The target is a response regulator transcription factor from Alphaproteobacteria.

Target sequence: MPALDAIAALFGLTAAERRVAGHVAAGLTRKEIAAAGGVSDGTVKSQLATIFDKTGTGDQRELELLMRELSPPLRSS

Starting nanobody, numbered sequentially along the chain: EVQLVESGGGLVQPGGSLRLSCAASGYTSSISVMGWYRQAPGKGREFVAAISWDGITLYADSVKGRFTISRDNSKNTVYLQMNSLRAEDTAVYYCAAYVTGSGPRRYWGQGTQVTVSS

Predicted complex (target, then binder):
Amino acid sequence: MPALDAIAALFGLTAAERRVAGHVAAGLTRKEIAAAGGVSDGTVKSQLATIFDKTGTGDQRELELLMRELSPPLRSS
Amino acid sequence: EVQLVESGGGLVQPGGSLRLSCAASGYTSSISVMGWYRQAPGKGREFVAAISWDGITLYADSVKGRFTISRDNSKNTVYLQMNSLRAEDTAVYYCAAYVTGSGPRRYWGQGTQVTVSS
């Protein structure tokens, strides 16, 4: 996602939170995110809660939609 | 709980400039990011620019180098300085505010028309 670093800076995400947000934008589930990071489901749940507070989103689906709004697909046709 | 009022739109020739303003009122203490979107006739709403409370900015690629977003911390107001305007910039420009906490997380203004035509 080419805008990930800029989006993370805009909302004040840490490097770990940026990585999780990037996986959300890629459509990964919480279990898949935990596996990718080598961490527990509970750790990912805690990271997501912090990301939601920082981005003003209410759940993972809402976060995914926000990320796509701020970094739309590379081409329209 | 948050009201957004845009101003500064109008008709301008290609190559010209406009400055949009968006004033936030109401429950503004929870606003984390403010920004601008635009919607051209027959198209979806697209992101233009955003600025965080501490001054970090994000721009859409199509406006980088031509548009500058800024904020006045004392007035809960953001500005969009639009330079080197082109016909493709013609759209209704909407202010948006991103808030934290329960309830609605993003608020929209009514929009202001920007028309770039020779």

All structures and changes in binding described here are computed predictions, and none has been checked by measurement.

If the binder takes on Ile51Asn, Ile56Leu and Arg106Leu, is it predicted to hold the target any differently?

Result: Yes, it loses much of its predicted hold, so the starting design remains the template, the best design so far. In it, Ile51 grazes target Leu10, Ile56 rests on target Ala9 and Leu10, and Arg106 in CDR3 forms a salt bridge with target Glu69. The variant cannot be placed reliably. Losing the charge pair is a plausible cause, though no replacement is tested alone.

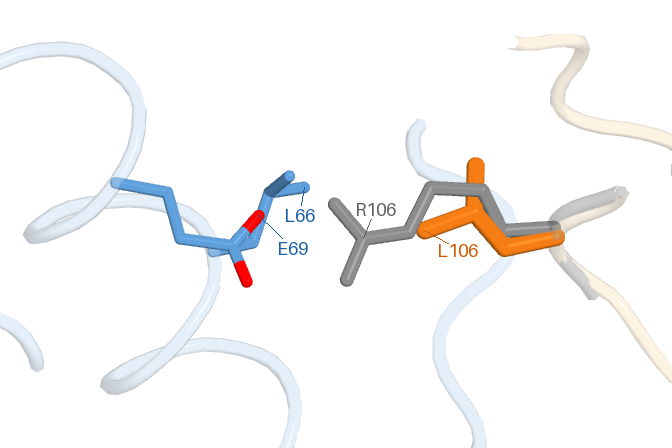
Arg106Leu near target Leu66 and Glu69, overlaid on the earlier pose, with the old side chain gray, the new one orange and target residues blue. Each close-up shows one of several predicted models, with close polar atoms joined by dashes; a bond that most other predictions lack is treated as absent in the text.

What would you anticipate from Leu58Ala, Thr100Arg and Arg105Phe?

Result: A decline in predicted binding. The template's Leu58, in CDR2, lies against target Leu10 and Leu70, while its Thr100 and Arg105 only brush target Asp53 and Gly56, respectively. Alanine may leave the two target leucines poorly covered, but there is no dependable model of the variant to show this.

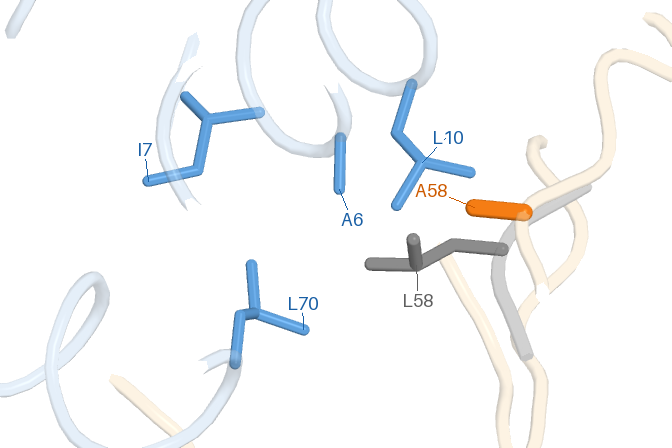
Leu58Ala with target Ala6, Ile7, Leu10 and Leu70.

Is Ser52Tyr predicted to be beneficial, detrimental or neutral?

Result: Strongly detrimental. The binder's small Ser52 sits against target Leu10, and with tyrosine there no convincing complex emerges. The ring is probably too bulky for a position so close to the target helix.

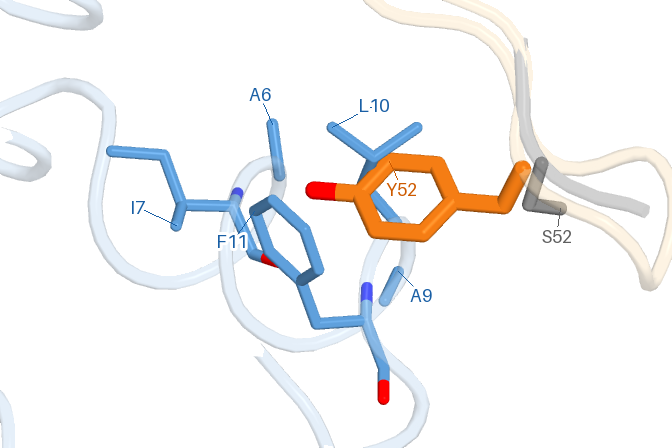
Ser52Tyr overlaid on the earlier pose, with target Ala6, Ile7, Ala9, Leu10 and Phe11.

Would Ile51Tyr be a step backward for this binder?

Result: Yes, predicted binding worsens. Binder Ile51 hardly reaches target Leu10, and the variant's placement is uncertain, so contacts do not explain the loss. Isoleucine here may help support the shape of CDR2.

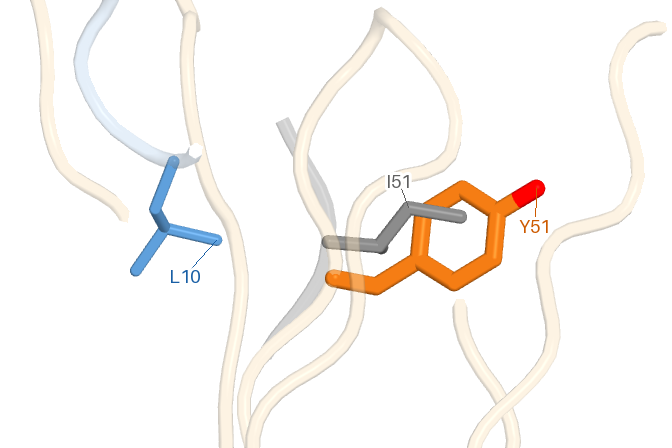
Ile51Tyr with target Leu10.

How does Leu58Ile affect predicted affinity?

Result: It decreases. Isoleucine keeps the contacts with target Leu10 and Leu70 and adds one with target Ala6, so no lost partner accounts for the decline. Branching closer to the backbone may fit this surface less well, even with size and hydrophobicity preserved.

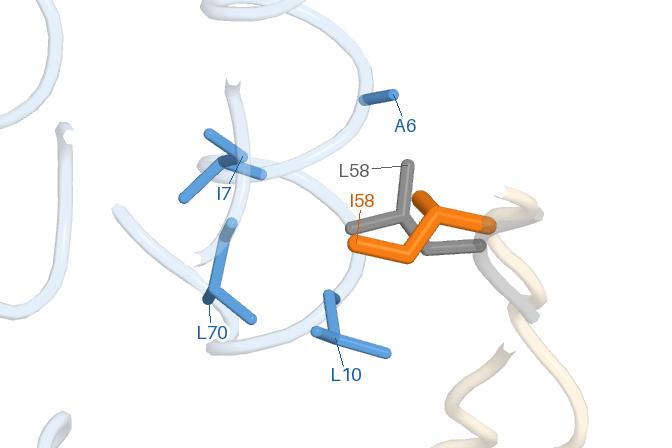
Leu58Ile with target Ala6, Ile7, Leu10 and Leu70.

If we swap in Ile56Ala, does the binder's modelled hold change?

Result: Yes, it is predicted to hold on better, and this variant becomes the template. Isoleucine at this CDR2 position meets target Ala9 and Leu10, whereas alanine meets only Ala9. The shorter side chain may let the loop settle more comfortably against the helix.

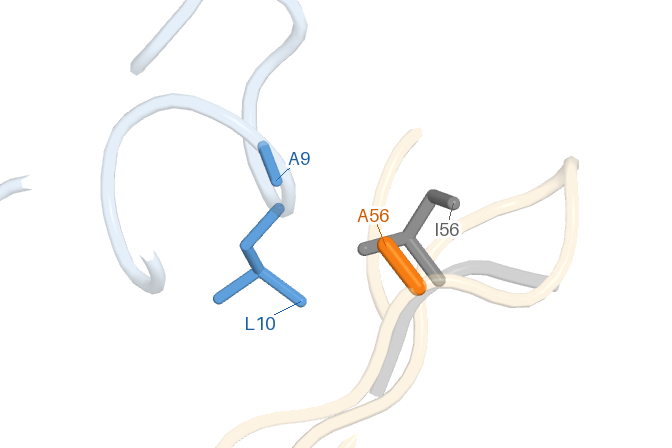
Ile56Ala with target Ala9 and Leu10.

What outcome would you expect from Val99Pro, Arg105Asp and Arg106Gly?

Result: A steep decline in predicted binding, with no reliable placement. In the template's CDR3, Val99 skims target Gly56, while Arg105 lies on target Gly56 and Thr57 and hydrogen bonds to the latter's backbone. Binder Arg106 pairs with target Glu69. Removing both arginines probably forfeits these polar links, and proline may also distort the loop.

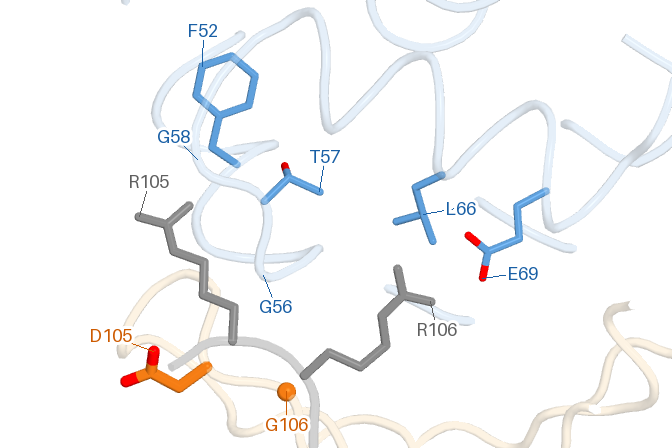
Arg105Asp and Arg106Gly overlaid on the earlier pose, with target Gly56, Thr57, Leu66 and Glu69.

Which label fits Val33Tyr, Ile51Val and Val99Ala together: beneficial, detrimental or neutral?

Result: Strongly detrimental in the prediction. Binder Val33, in CDR1, nestles against target Leu10 and Phe11, while the other two positions make only marginal contact. The variant yields no trustworthy complex. Crowding by tyrosine is a reasonable guess, but its effect cannot be separated from the others.

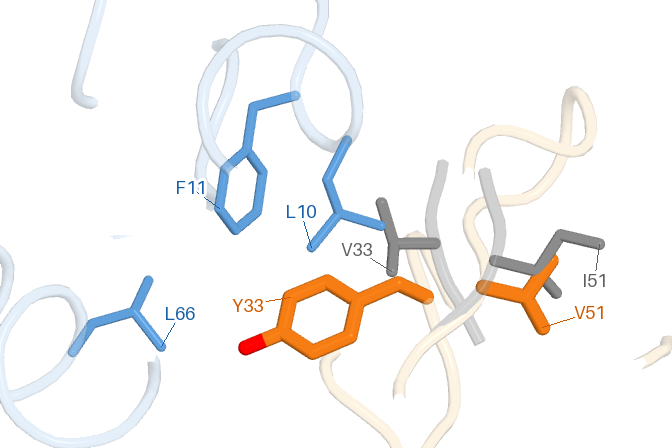
Val33Tyr and Ile51Val with target Leu10, Phe11 and Leu66.

Would Ser32Tyr with Val33Ala set the binder back?

Result: Yes, predicted binding worsens greatly, and the binder's position becomes uncertain. Its Ser32 only grazes target Lys54 in the template. Alanine may be too short to cover target Leu10 and Phe11 as Val33 does, or the new tyrosine may intrude. Both a larger and a smaller residue at position 33 fare badly, though each comes with other replacements.

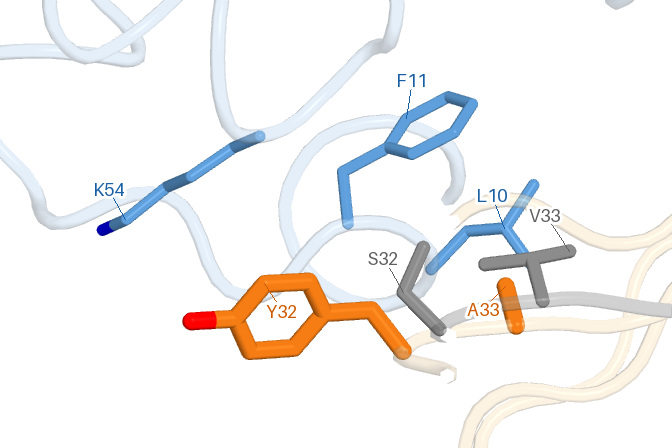
Ser32Tyr and Val33Ala with target Leu10, Phe11 and Lys54.

What does the binder replacement Thr57Arg do to affinity?

Result: There is no discernible predicted effect, and the template keeps threonine. Binder Thr57 scarcely reaches target Ala6, and arginine finds no lasting partner. This position seems to contribute little to the interface.

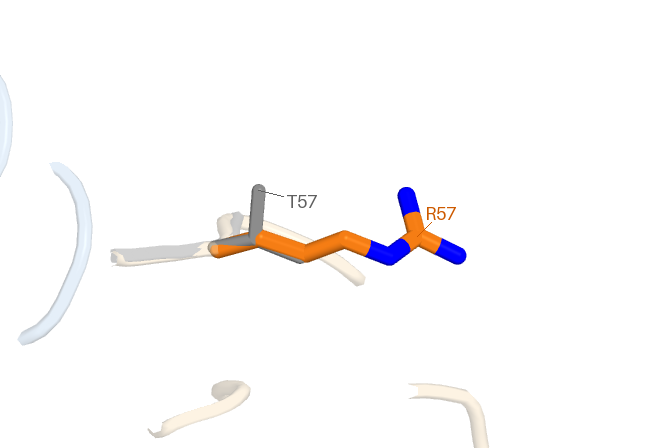
Thr57Arg, with no target residue near enough to be drawn.

With Ser52Gly, Leu58Pro and Arg105Lys, does the binder hold the target any differently?

Result: Yes, its predicted hold is far weaker, and no clear binding arrangement is found. Glycine removes a side chain that meets target Leu10, while proline replaces the leucine spanning target Leu10 and Leu70 and may disrupt the strand. Lysine keeps the charge but may not reproduce arginine's hydrogen bond to target Thr57. Any of these could contribute.

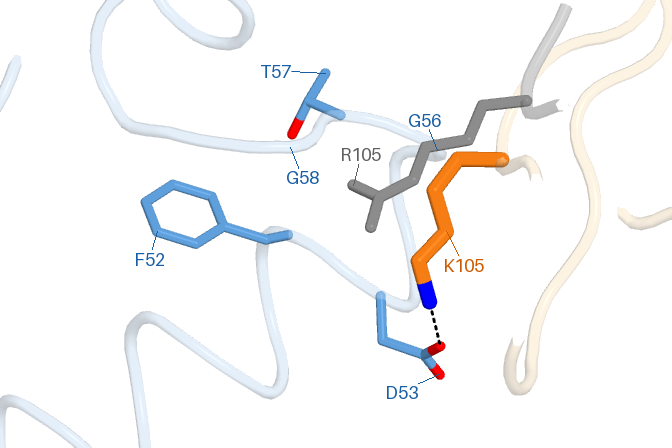
Arg105Lys with target Phe52, Asp53, Gly56, Thr57 and Gly58.

If you tried Tyr98Phe with Thr100Arg, what would you anticipate?

Result: An improvement in predicted binding, and both replacements enter the template. Phe98 keeps tyrosine's contacts with target Phe11 and Leu66, and a ring without a hydroxyl may suit that nonpolar patch. Arg100 lies against target Lys54, where threonine only brushes target Asp53 and Lys54. The gain comes even though binder Arg105 loses its contacts with target Gly56 and Thr57. Neither replacement can be credited alone.

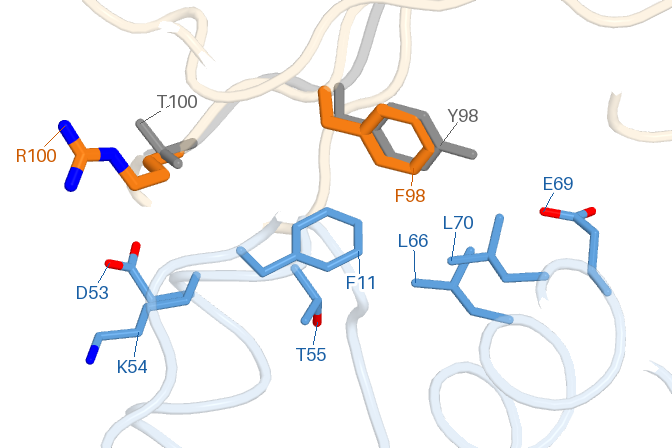
Tyr98Phe and Thr100Arg with target residues including Phe11, Asp53, Lys54 and Leu66.

Would you label Leu58Phe with Pro104Asn beneficial, detrimental or neutral?

Result: Detrimental, as computed. Phe58 keeps target Leu10 but trades target Leu70 for Ala6, and binder Ala56 loses touch with target Ala9. Asn104 settles against target Glu62, which proline only skims. The larger ring may displace CDR2, although the replacement in CDR3 could also matter.

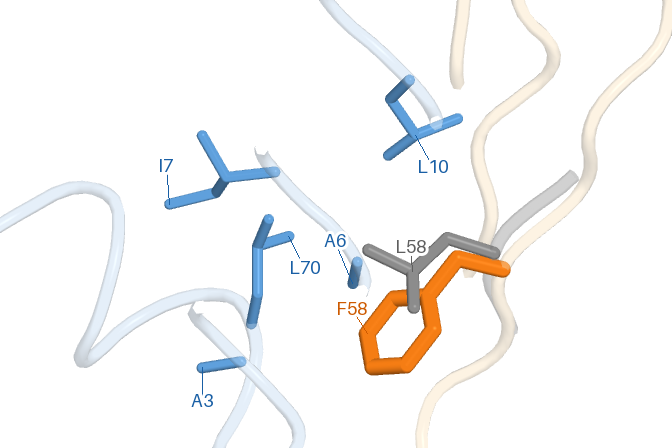
Leu58Phe with target Ala3, Ala6, Ile7, Leu10 and Leu70.

Would Gly101Lys be a step backward?

Result: No, the prediction is more like standing still, and glycine stays. The backbone of binder Gly101 hydrogen bonds to target Asp53, whereas lysine makes only faint contact there. Attraction between the opposite charges might offset the lost bond.

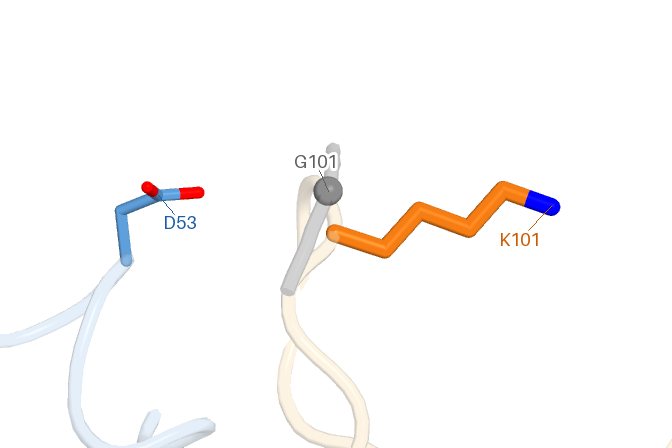
Gly101Lys with target Asp53.

How do Ser52Asn, Trp53Thr and Pro104Gly together affect affinity?

Result: Predicted affinity increases, and all three pass into the template. Asn52 stays against target Leu10 and adds hydrogen bonds to the backbone of target Ala9 and Leu10, plausibly because its amide reaches farther than serine's hydroxyl. Binder position 53 has no stable contact before or after.

In CDR3, Gly104 replaces proline's glancing contacts with a backbone-to-backbone hydrogen bond to target Gly56. Binder Ser102 also bonds to that residue's backbone, and binder Gly101 gains a bond to the backbone of target Asp53. Glycine offers flexibility and an amide hydrogen that proline lacks, which may let the loops align. How the benefit divides among the replacements is unknown.

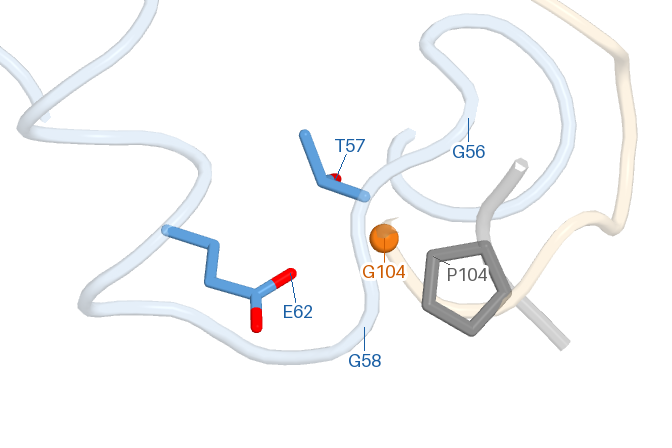
Pro104Gly with target Gly56, Thr57, Gly58 and Glu62.

If we swap in Asn52Thr and Ser102Gly, does the binder's hold change?

Result: Yes, it is predicted to loosen sharply, and the complex cannot be modelled with confidence. Both original side chains hydrogen bond to the target backbone, Asn52 at Ala9 and Leu10, and Ser102 at Gly56. Threonine probably lacks the reach, and glycine has no hydroxyl to offer.

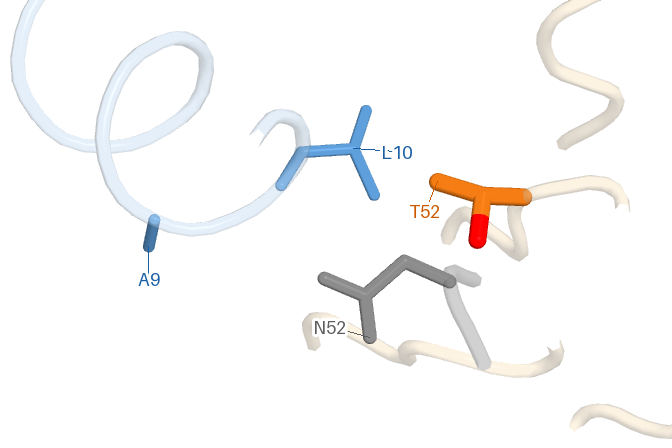
Asn52Thr with target Ala9 and Leu10.

What would you expect from Arg100Ala, Gly101Asp and Gly103Leu?

Result: A decline in predicted binding, which the contacts do not readily explain. Binder positions 100 and 103 touch the target only lightly before and after, and Asp101 preserves glycine's backbone hydrogen bonds to target Asp53. Repulsion between the two aspartates or lost loop flexibility could be responsible.

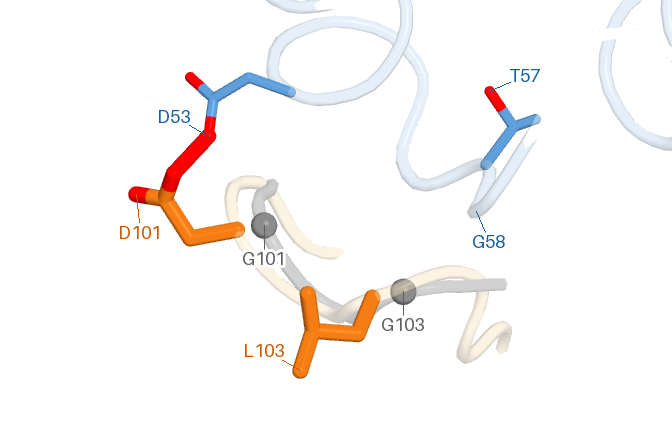
Gly101Asp and Gly103Leu with target Asp53, Thr57 and Gly58.

Is Leu58Phe on its own beneficial, detrimental or neutral?

Result: Detrimental to predicted binding. The ring reaches target Ala3, Ala6 and Ile7 and keeps Leu70, but gives up Leu10. Binder Ala56 again parts from target Ala9, and binder Ser102 and Gly104 lose their hydrogen bonds to target Gly56. Extra bulk here seems to shift the binder enough to disturb CDR3 as well.

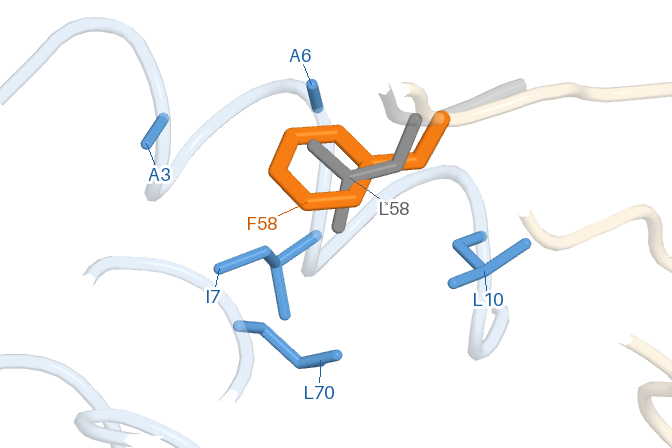
Leu58Phe with target Ala3, Ala6, Ile7, Leu10 and Leu70.

Would Asn52Arg, Leu58Val and Arg100Glu be a step backward?

Result: Yes, predicted binding is far worse, with no credible placement. Arginine may be too long for Asn52's spot beside target Ala9 and Leu10, and valine too short to span target Leu10 and Leu70. Glutamate also brings negative charge near target Asp53. These possible costs cannot be told apart.

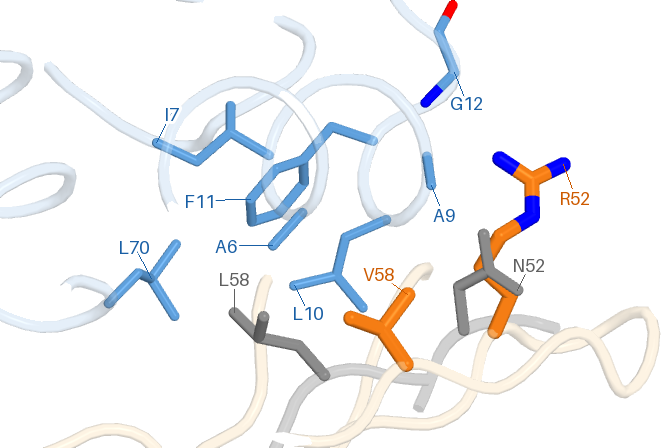
Leu58Val and Asn52Arg with target residues including Ala6, Ala9, Leu10 and Leu70.

The best design overall carries Ser52Asn, Trp53Thr, Ile56Ala, Tyr98Phe, Thr100Arg and Pro104Gly. It is predicted to bind far better than the starting nanobody, and its interface is modelled with confidence.

Final sequence: EVQLVESGGGLVQPGGSLRLSCAASGYTSSISVMGWYRQAPGKGREFVAAINTDGATLYADSVKGRFTISRDNSKNTVYLQMNSLRAEDTAVYYCAAFVRGSGGRRYWGQGTQVTVSS

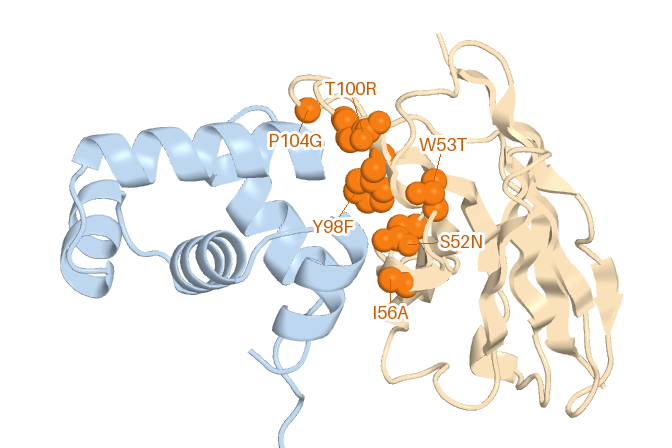
The whole final complex, with the target pale blue, the binder pale orange and the side chains that differ from the start as orange spheres.

Against this target, the predictions favor a closely fitted nonpolar surface over target Leu10, Phe11, Leu66 and Leu70, supplied by binder Val33, Phe47, Ala50, Leu58 and Phe98. Shape appears to matter more than added bulk: leucine outperforms isoleucine and phenylalanine at binder position 58, and alanine outperforms isoleucine at 56.

Around that patch, they favor Asn52 bonding to the target helix backbone, and a CDR3 in which small Gly101, Ser102 and Gly104 bond to target Asp53 and Gly56. Binder Tyr37 and Arg106 meet target Glu69 with a hydrogen bond and a salt bridge. The predictions argue against tyrosine at binder positions 51 and 52 and, less certainly because the replacements come in groups, against resizing Val33, removing Arg106 or placing acidic side chains near target Asp53.